# A nanobody against an actinomycete tail terminator

The target, a tail terminator from Actinomycetes or possibly one domain of it, has this sequence: MRPFVFGDAEASVLAYLRDKMPELASGTDFPVTEPSAPYLVVRRYGGNYRPPAIDYARFSIETWCTSRSLAQDTLQAALGWLFVAHLENRTYTALDGTLLPRITKVFVESGPQYFPDGVSTEHRWISTVAVYMRALESHEP

The starting nanobody binder is: QVQLVESGGGLVQAGGSLRLSCAASGSLSSSTPIGWYRQAPGKQRELVAAILYKDETEYADSVKGRFTLSRDNAKNTVYLQMNSLKPEDTAVYYCNVLEQPGYWGQGTQVTVSS

Predicted starting complex, target first:
Amino acid sequence: MRPFVFGDAEASVLAYLRDKMPELASGTDFPVTEPSAPYLVVRRYGGNYRPPAIDYARFSIETWCTSRSLAQDTLQAALGWLFVAHLENRTYTALDGTLLPRITKVFVESGPQYFPDGVSTEHRWISTVAVYMRALESHEP
Amino acid sequence: QVQLVESGGGLVQAGGSLRLSCAASGSLSSSTPIGWYRQAPGKQRELVAAILYKDETEYADSVKGRFTLSRDNAKNTVYLQMNSLKPEDTAVYYCNVLEQPGYWGQGTQVTVSS
């Protein structure tokens, strides 16, 4: 068996959500300029590598909007797509052509919570999820 | 409390069609994500179809193109139209709220004969 290489779990989750919600602006950090439409942020905050091939990754998923209810609805829609992510067989690629790891299982650790930021005037909703990612098999010469 | 009741199963020959119903017996939001699951003897229950926020749908590869979900909000019911049925579709079919499947009903048996 060839050794496995962990891929970018943040990029994988983000690529999946962008594929399913193409009109939703998203990233791994809040943009410098506050967006007028809903914006989704995915951040990995922890987890464990579980050899030989499983990355157990923990994420915060947050949404921002000038409308409180639209920020909440957007988060709920994103969580809905994450619940069915294991049905997706498409493999995503990074901009440099590197294959991204597949999402194999998702658990919600905490449901949507209203959590306004003291600096921004926009509304924020946050949820935390755990995601199992399958590492990609490396090739050997 | 909201309970979901499955119905519409039966015996059908391969290539046939059935429509399953998932009716709520209480107040259910028209945007609540609902999943259809199936369990064949000796196998784990698997999600085969889901209707999501704004009626977006997703299907397992094994049923994609053959099964279609729809929602009738006036009747508080989600339908699973199953076409081109195969013997491997034989299972007990269940519906549940996707986010927190806290309980399972009796399900509805679908049997596809060759």
């Amino acid at each position: 068996m060839r050794p496995f290489v962990f891929g970018d779990a943040e990029a994988s989750v983000l690529a999946y959500l962008r594929d399913k919600m193409p009109e939703l602006a998203s990233g791994t950090d809040f943009p410098v300029t506050e967006p007028s439409a809903p914006y989704l942020v995915v951040r990995r905050y922890g987890g464990n590598y579980r050899p030989p091939a499983i990355d157990y990754a923990r994420f915060s998923i947050e949404t921002w909007c000038t409308s409180r209810s639209l920020a909440q609805d957007t988060l709920q829609a994103a969580l809905g797509w994450l619940f069915v992510a294991h049905l997706e067989n498409r493999t995503y690629t990074a901009l440099d052509g590197t294959l991204l790891p597949r999402i194999t299982k998702v658990f919600v650790e905490s449901g949507p919570q209203y959590f306004p930021d003291g600096v921004s005037t926009e509304h924020r909703w946050i949820s935390t999820v755990a995601v199992y990612m399958r590492a990609l098999e490396s090739h050997e010469p | 409390q909201v309970q979901l009741v499955e119905s519409g199963g039966g015996l059908v020959q391969a290539g046939g069609s059935l429509r399953l119903s998932c009716a709520a017996s209480g107040s259910l939001s028209s945007s609540t994500p609902i999943g259809w699951y199936r369990q064949a003897p000796g196998k784990q229950r698997e999600l085969v179809a889901a209707i999501l926020y704004k009626d977006e749908t997703e299907y397992a590869d094994s049923v994609k193109g053959r099964f279609t979900l729809s929602r009738d909000n006036a009747k508080n019911t989600v339908y699973l139209q199953m076409n081109s049925l195969k013997p491997e579709d034989t299972a007990v079919y269940y519906c549940n709220v996707l986010e927190q499947p806290g309980y399972w009903g009796q399900g509805t048996q679908v049997t596809v004969s060759s």

Numbering runs sequentially along each chain, without an antibody scheme. All structures and outcomes here are computed predictions rather than measurements.

The site is largely helical. Target Ala77, Gly80, Trp81, Phe83 and Val84 form a hydrophobic patch, bordered by Asp73 and Gln76 on one side and Lys20 and Glu88 on another. The binder meets it mainly through its CDR2 and CDR3 loops. Each mutant is compared with the incumbent, the best design so far.

## Ala50Leu

Binder Ala50, in CDR2, only grazes target Val84. Ala50Leu likely makes the nanobody a far looser binder than the incumbent. No reliable pose emerges, perhaps because leucine needs more room than this spot offers.

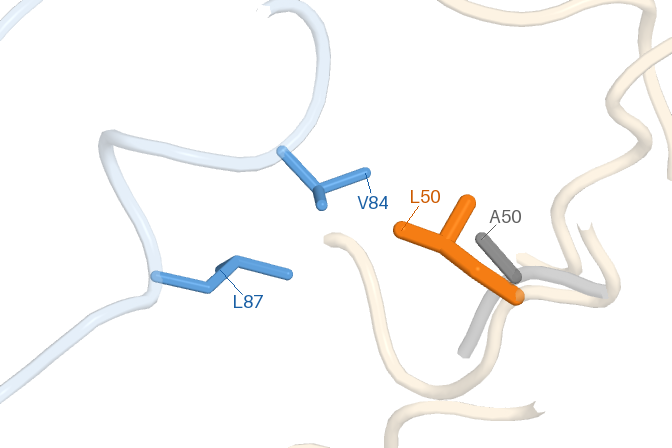
Ala50Leu beside target Val84 and Leu87, with the old side chain gray, the new one orange and target residues blue. The close-ups each come from a single predicted structure, whose polar contacts are dashed; only those that persist from model to model count as bonds in the text.

## Tyr53Pro, Glu58Leu and Tyr59Met

In CDR2, Tyr53 hydrogen-bonds to target Asp73 and lies against Ala77. Binder Glu58 forms a salt bridge with target Lys20 and rests on Trp81 and Val84, near the like-charged Glu88. Binder Tyr59 brushes target Leu87.

If the binder takes on all three changes, its engagement will likely be severely impaired. The pose becomes uncertain. Proline could distort the loop and leucine cannot form a salt bridge, but neither effect is isolated.

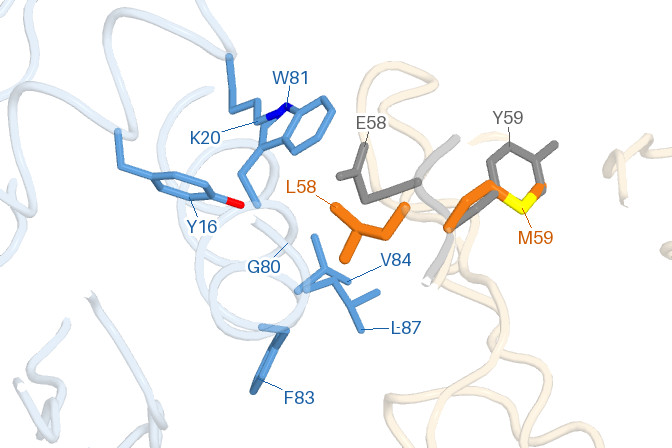
Glu58Leu and Tyr59Met, overlaid on the incumbent's pose, near target Lys20, Trp81, Val84 and Leu87.

## Leu52Arg

Leu52, in CDR2, nestles against target Gly80, Trp81 and Val84. Put simply, Leu52Arg is predicted to make this binder stick much less tightly. It has no dependable pose, plausibly because a long, charged side chain suits this nonpolar hollow poorly.

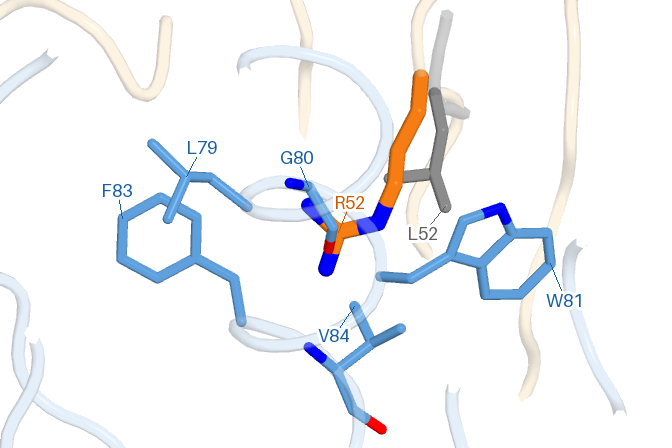
Leu52Arg, overlaid on the incumbent's pose, near target Gly80, Trp81 and Val84.

## Glu58Lys

This change reverses the charge of binder Glu58, the partner of target Lys20. The Glu58Lys variant is predicted to engage the target less strongly than the incumbent does. Losing the salt bridge may contribute, but without a trustworthy pose we cannot conclude that positive charge itself is unwelcome.

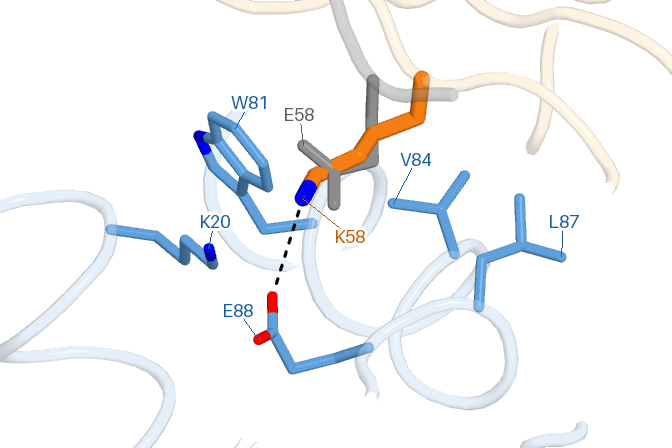
Glu58Lys among target Lys20, Trp81, Val84 and Glu88.

## Leu52Tyr, Tyr53Phe and Tyr59Leu

Binder Leu52 covers target Gly80, Trp81 and Val84, while Tyr53 reaches target Asp73 and Tyr59 skims target Leu87. What these changes produce is far weaker predicted binding, with no settled pose. Tyrosine may crowd position 52, and phenylalanine lacks a hydrogen-bonding hydroxyl, though their shares are unknown.

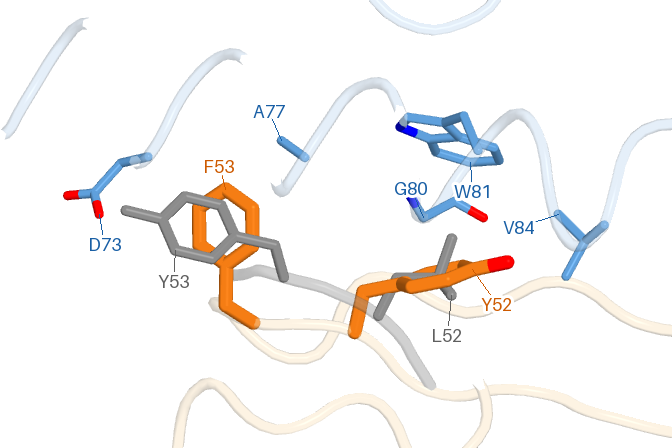
Tyr53Phe and Leu52Tyr, overlaid on the incumbent's pose, near target Asp73, Ala77, Gly80 and Trp81.

## Leu52His, Tyr53Arg and Leu98Phe

Binder Leu52 and Tyr53 span the target helix from Asp73 to Val84, and CDR3's Leu98 leans on target Phe83. Replacing all three likely gives a much looser binder. Arginine near target Asp73 looks attractive on paper, but the complex cannot be placed reliably. Losing Leu52 could suffice, although this mutant cannot establish that.

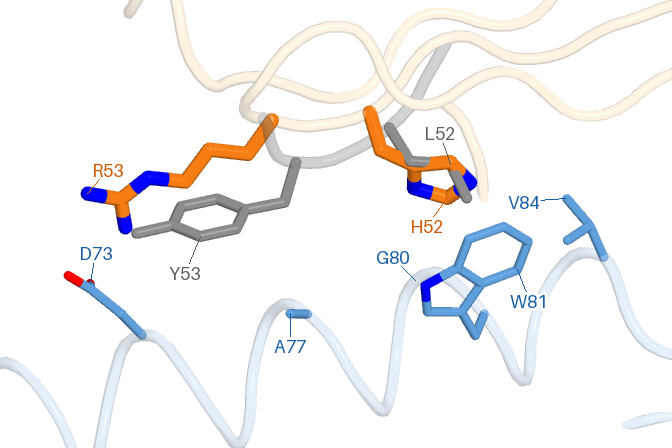
Tyr53Arg and Leu52His, overlaid on the incumbent's pose, near target Asp73, Ala77, Trp81 and Val84.

## Ala50Val

Valine adds just two carbons to binder Ala50, at the edge of target Val84. With Ala50Val, engagement will likely be badly impaired. As with leucine, no credible pose appears, suggesting that a light contact need not mean spare room.

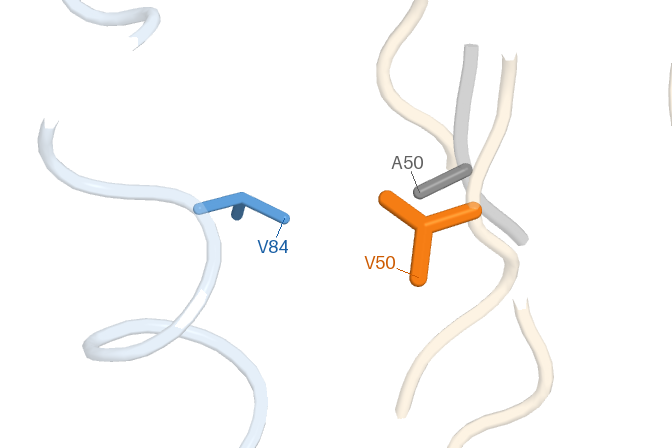
Ala50Val beside target Val84.

## Glu99Asp

Glu99, in CDR3, lies against target Phe83, and aspartate is one methylene shorter. Glu99Asp is predicted to make the binder stick more tightly, and this mutant becomes the incumbent.

Asp99 keeps the Phe83 contact. Binder Pro33 now meets target Gly80 and binder Lys54 forms a salt bridge with target Glu23, while Tyr53 loses its packing against target Asp73. The shorter side chain may let the loops settle differently.

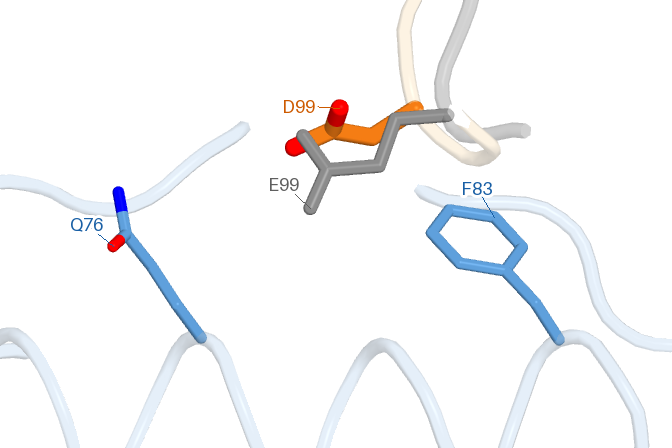
Glu99Asp near target Gln76 and Phe83.

## Glu56His

Glu56, in CDR2, rests on target Trp81. The Glu56His variant is predicted to engage the target far less strongly than the incumbent does. Histidine still touches Trp81, but binder Lys54 loses its bridge to target Glu23. An unfavorable approach of binder Glu58 to target Glu88 also disappears, so the contacts give a mixed account.

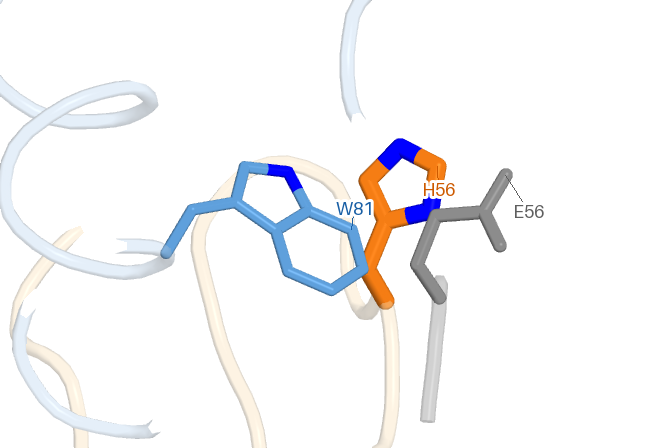
Glu56His beside target Trp81.

## Ser31Ala, Glu58Arg and Tyr59Arg

Ser31, in CDR1, grazes target Asp73 and Gln76. Binder Glu58 pairs with target Lys20, and Tyr59 brushes target Leu87. Together these changes produce tighter predicted binding, and all three pass into the new incumbent.

Ala31 now packs against target Asp73, which gains a hydrogen bond from binder Ser29. Arg58 keeps the contacts with target Trp81 and Val84 despite lying near the positive Lys20, and Arg59 stays peripheral. Binder Asp61 loses a hydrogen bond to target Asn89. Closer CDR1 contact may help, but no single change can take the credit.

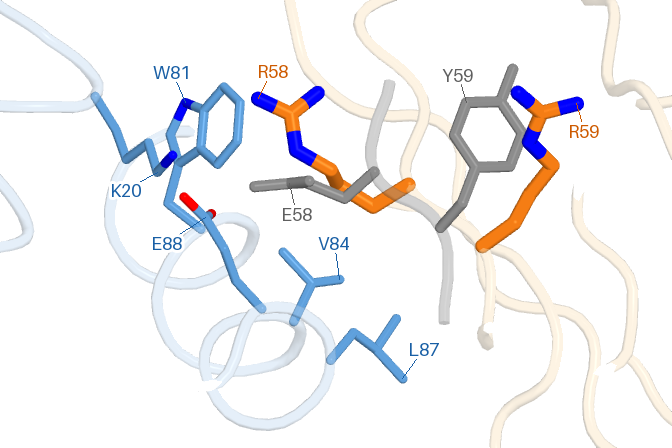
Glu58Arg and Tyr59Arg near target Lys20, Trp81, Val84, Leu87 and Glu88.

## Glu56His alongside Arg58

Binder Glu56 still rests on target Trp81, now with arginines nearby in CDR2. Here Glu56His likely makes the nanobody a far looser binder. Histidine keeps the Trp81 contact and nothing else shifts, so the contacts do not explain the loss, and the broken Lys54 bridge seen earlier is no general explanation.

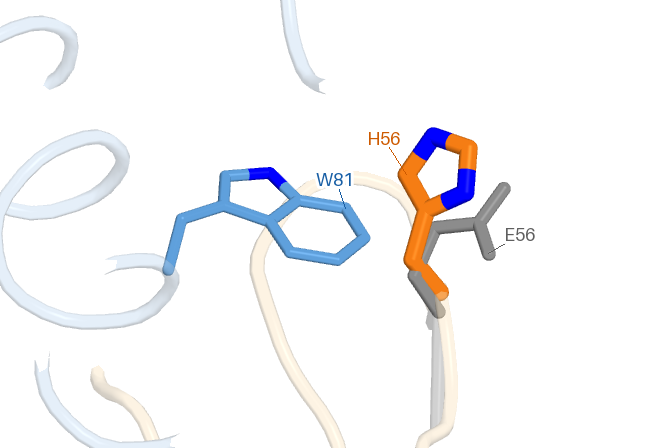
Glu56His against target Trp81.

## Ala31Arg, Ala50Leu and Asp99Glu

In the incumbent, binder Ala31 sits on target Asp73, Ala50 grazes Val84, and Asp99 now lies against Leu79. If the binder takes on these three larger side chains, its engagement will likely be greatly impaired. No convincing pose results. Ala50Leu was already damaging alone, so this says little about the other two changes.

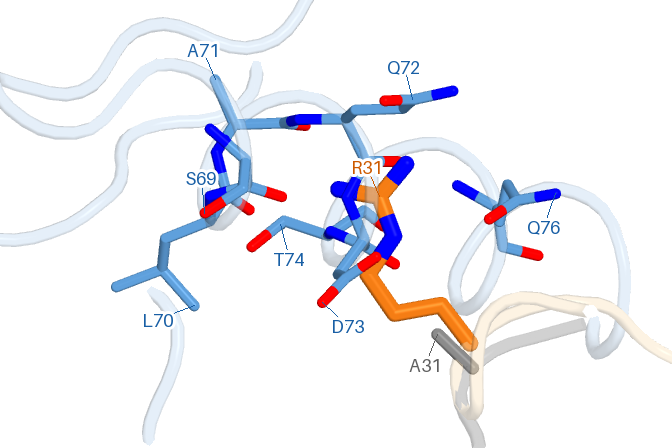
Ala31Arg, overlaid on the incumbent's pose, near target Gln72, Asp73 and Gln76.

## Asp99Thr

Binder Asp99 holds a charge against the hydrophobic target Leu79. Asp99Thr is predicted to make the binder stick more tightly, and it is carried forward.

Thr99 keeps the Leu79 contact and hydrogen-bonds to target Gln76, which binder Pro33 now also touches. Threonine seems suited to this boundary, offering a methyl for nonpolar packing and a hydroxyl for the glutamine's amide.

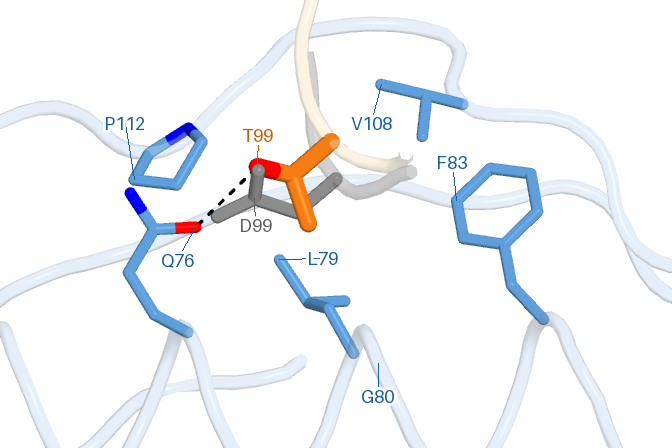
Asp99Thr near target Gln76, Leu79 and Phe83.

## Ala31Asn

Binder Ala31 fits against target Asp73. The Ala31Asn variant is expected to engage the target much less strongly than the incumbent does.

Asn31 only skims Asp73, and binder Ser29 loses its hydrogen bond there. New contacts from binder Leu47 to target Leu87 and binder Thr99 to target Phe83 do not compensate. The larger side chain probably pushes CDR1 away.

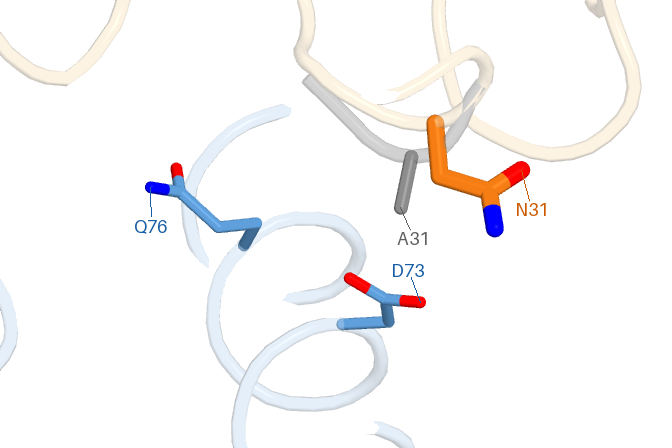
Ala31Asn near target Asp73 and Gln76.

## Glu56His, Arg58Glu and Thr99Val

Binder Glu56 touches target Trp81, Arg58 by now forms a salt bridge with target Glu88, and Thr99 hydrogen-bonds to target Gln76. Changing all three produces far weaker predicted binding.

The new side chains keep their nonpolar contacts, and binder Leu98 gains one with target Gly80. However, Glu58 faces a like charge in target Glu88, Val99 cannot hydrogen-bond, and binder Ser29 and Pro33 let go of target Asp73 and Gln76, respectively. These losses may matter, but Glu56His alone could account for the result.

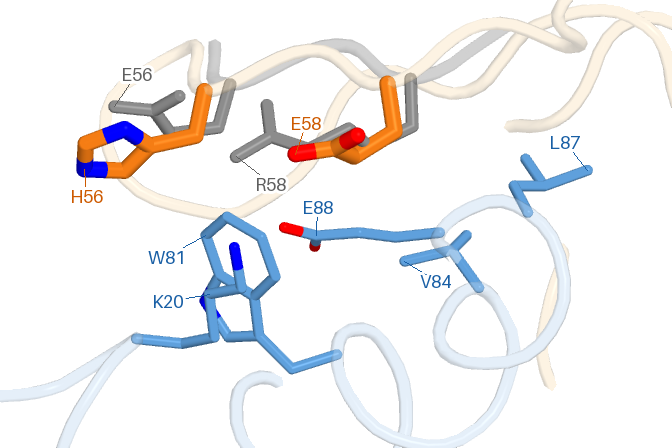
Arg58Glu and Glu56His near target Lys20, Trp81, Val84 and Glu88.

## What the target wants

The best design carries Ser31Ala, Glu58Arg, Tyr59Arg and Glu99Thr: QVQLVESGGGLVQAGGSLRLSCAASGSLSSATPIGWYRQAPGKQRELVAAILYKDETRRADSVKGRFTLSRDNAKNTVYLQMNSLKPEDTAVYYCNVLTQPGYWGQGTQVTVSS

It is predicted to bind far better than the starting nanobody, although its modelled interface is only moderately certain.

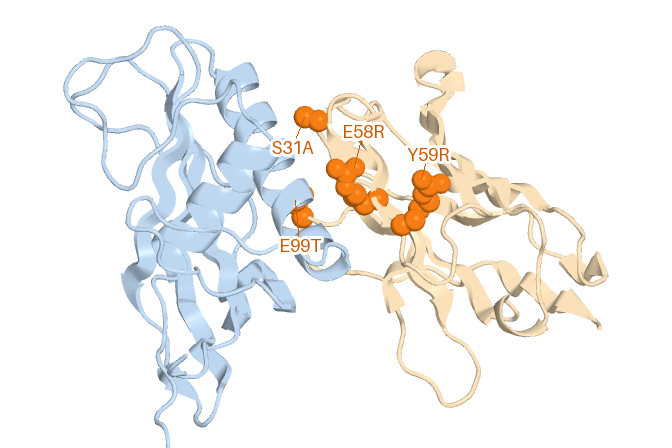
The final complex, with the target pale blue, the binder pale orange and side chains that differ from the start as orange spheres.

At the center, the predictions favor nonpolar packing: binder Leu52 on target Gly80, Trp81 and Val84, Leu98 on Phe83, Tyr53 on Ala77, and Pro33 on Gln76 and Gly80. The evidence is firmest for Leu52, since Tyr53 and Leu98 change only in combinations and Pro33 is never varied.

At the edges, they favor a small binder residue at 31, letting Ser29 reach target Asp73, and a short, neutral hydrogen-bonding side chain at 99, between target Gln76 and Leu79. Binder Glu56 is worth keeping on target Trp81. Arg58 can cover target Trp81 and Val84 while reaching Glu88, though its own benefit is never isolated.

The predictions argue against enlarging binder Ala50, replacing Leu52 with a charged or bulkier residue, and placing asparagine at 31, histidine at 56 or lysine at 58.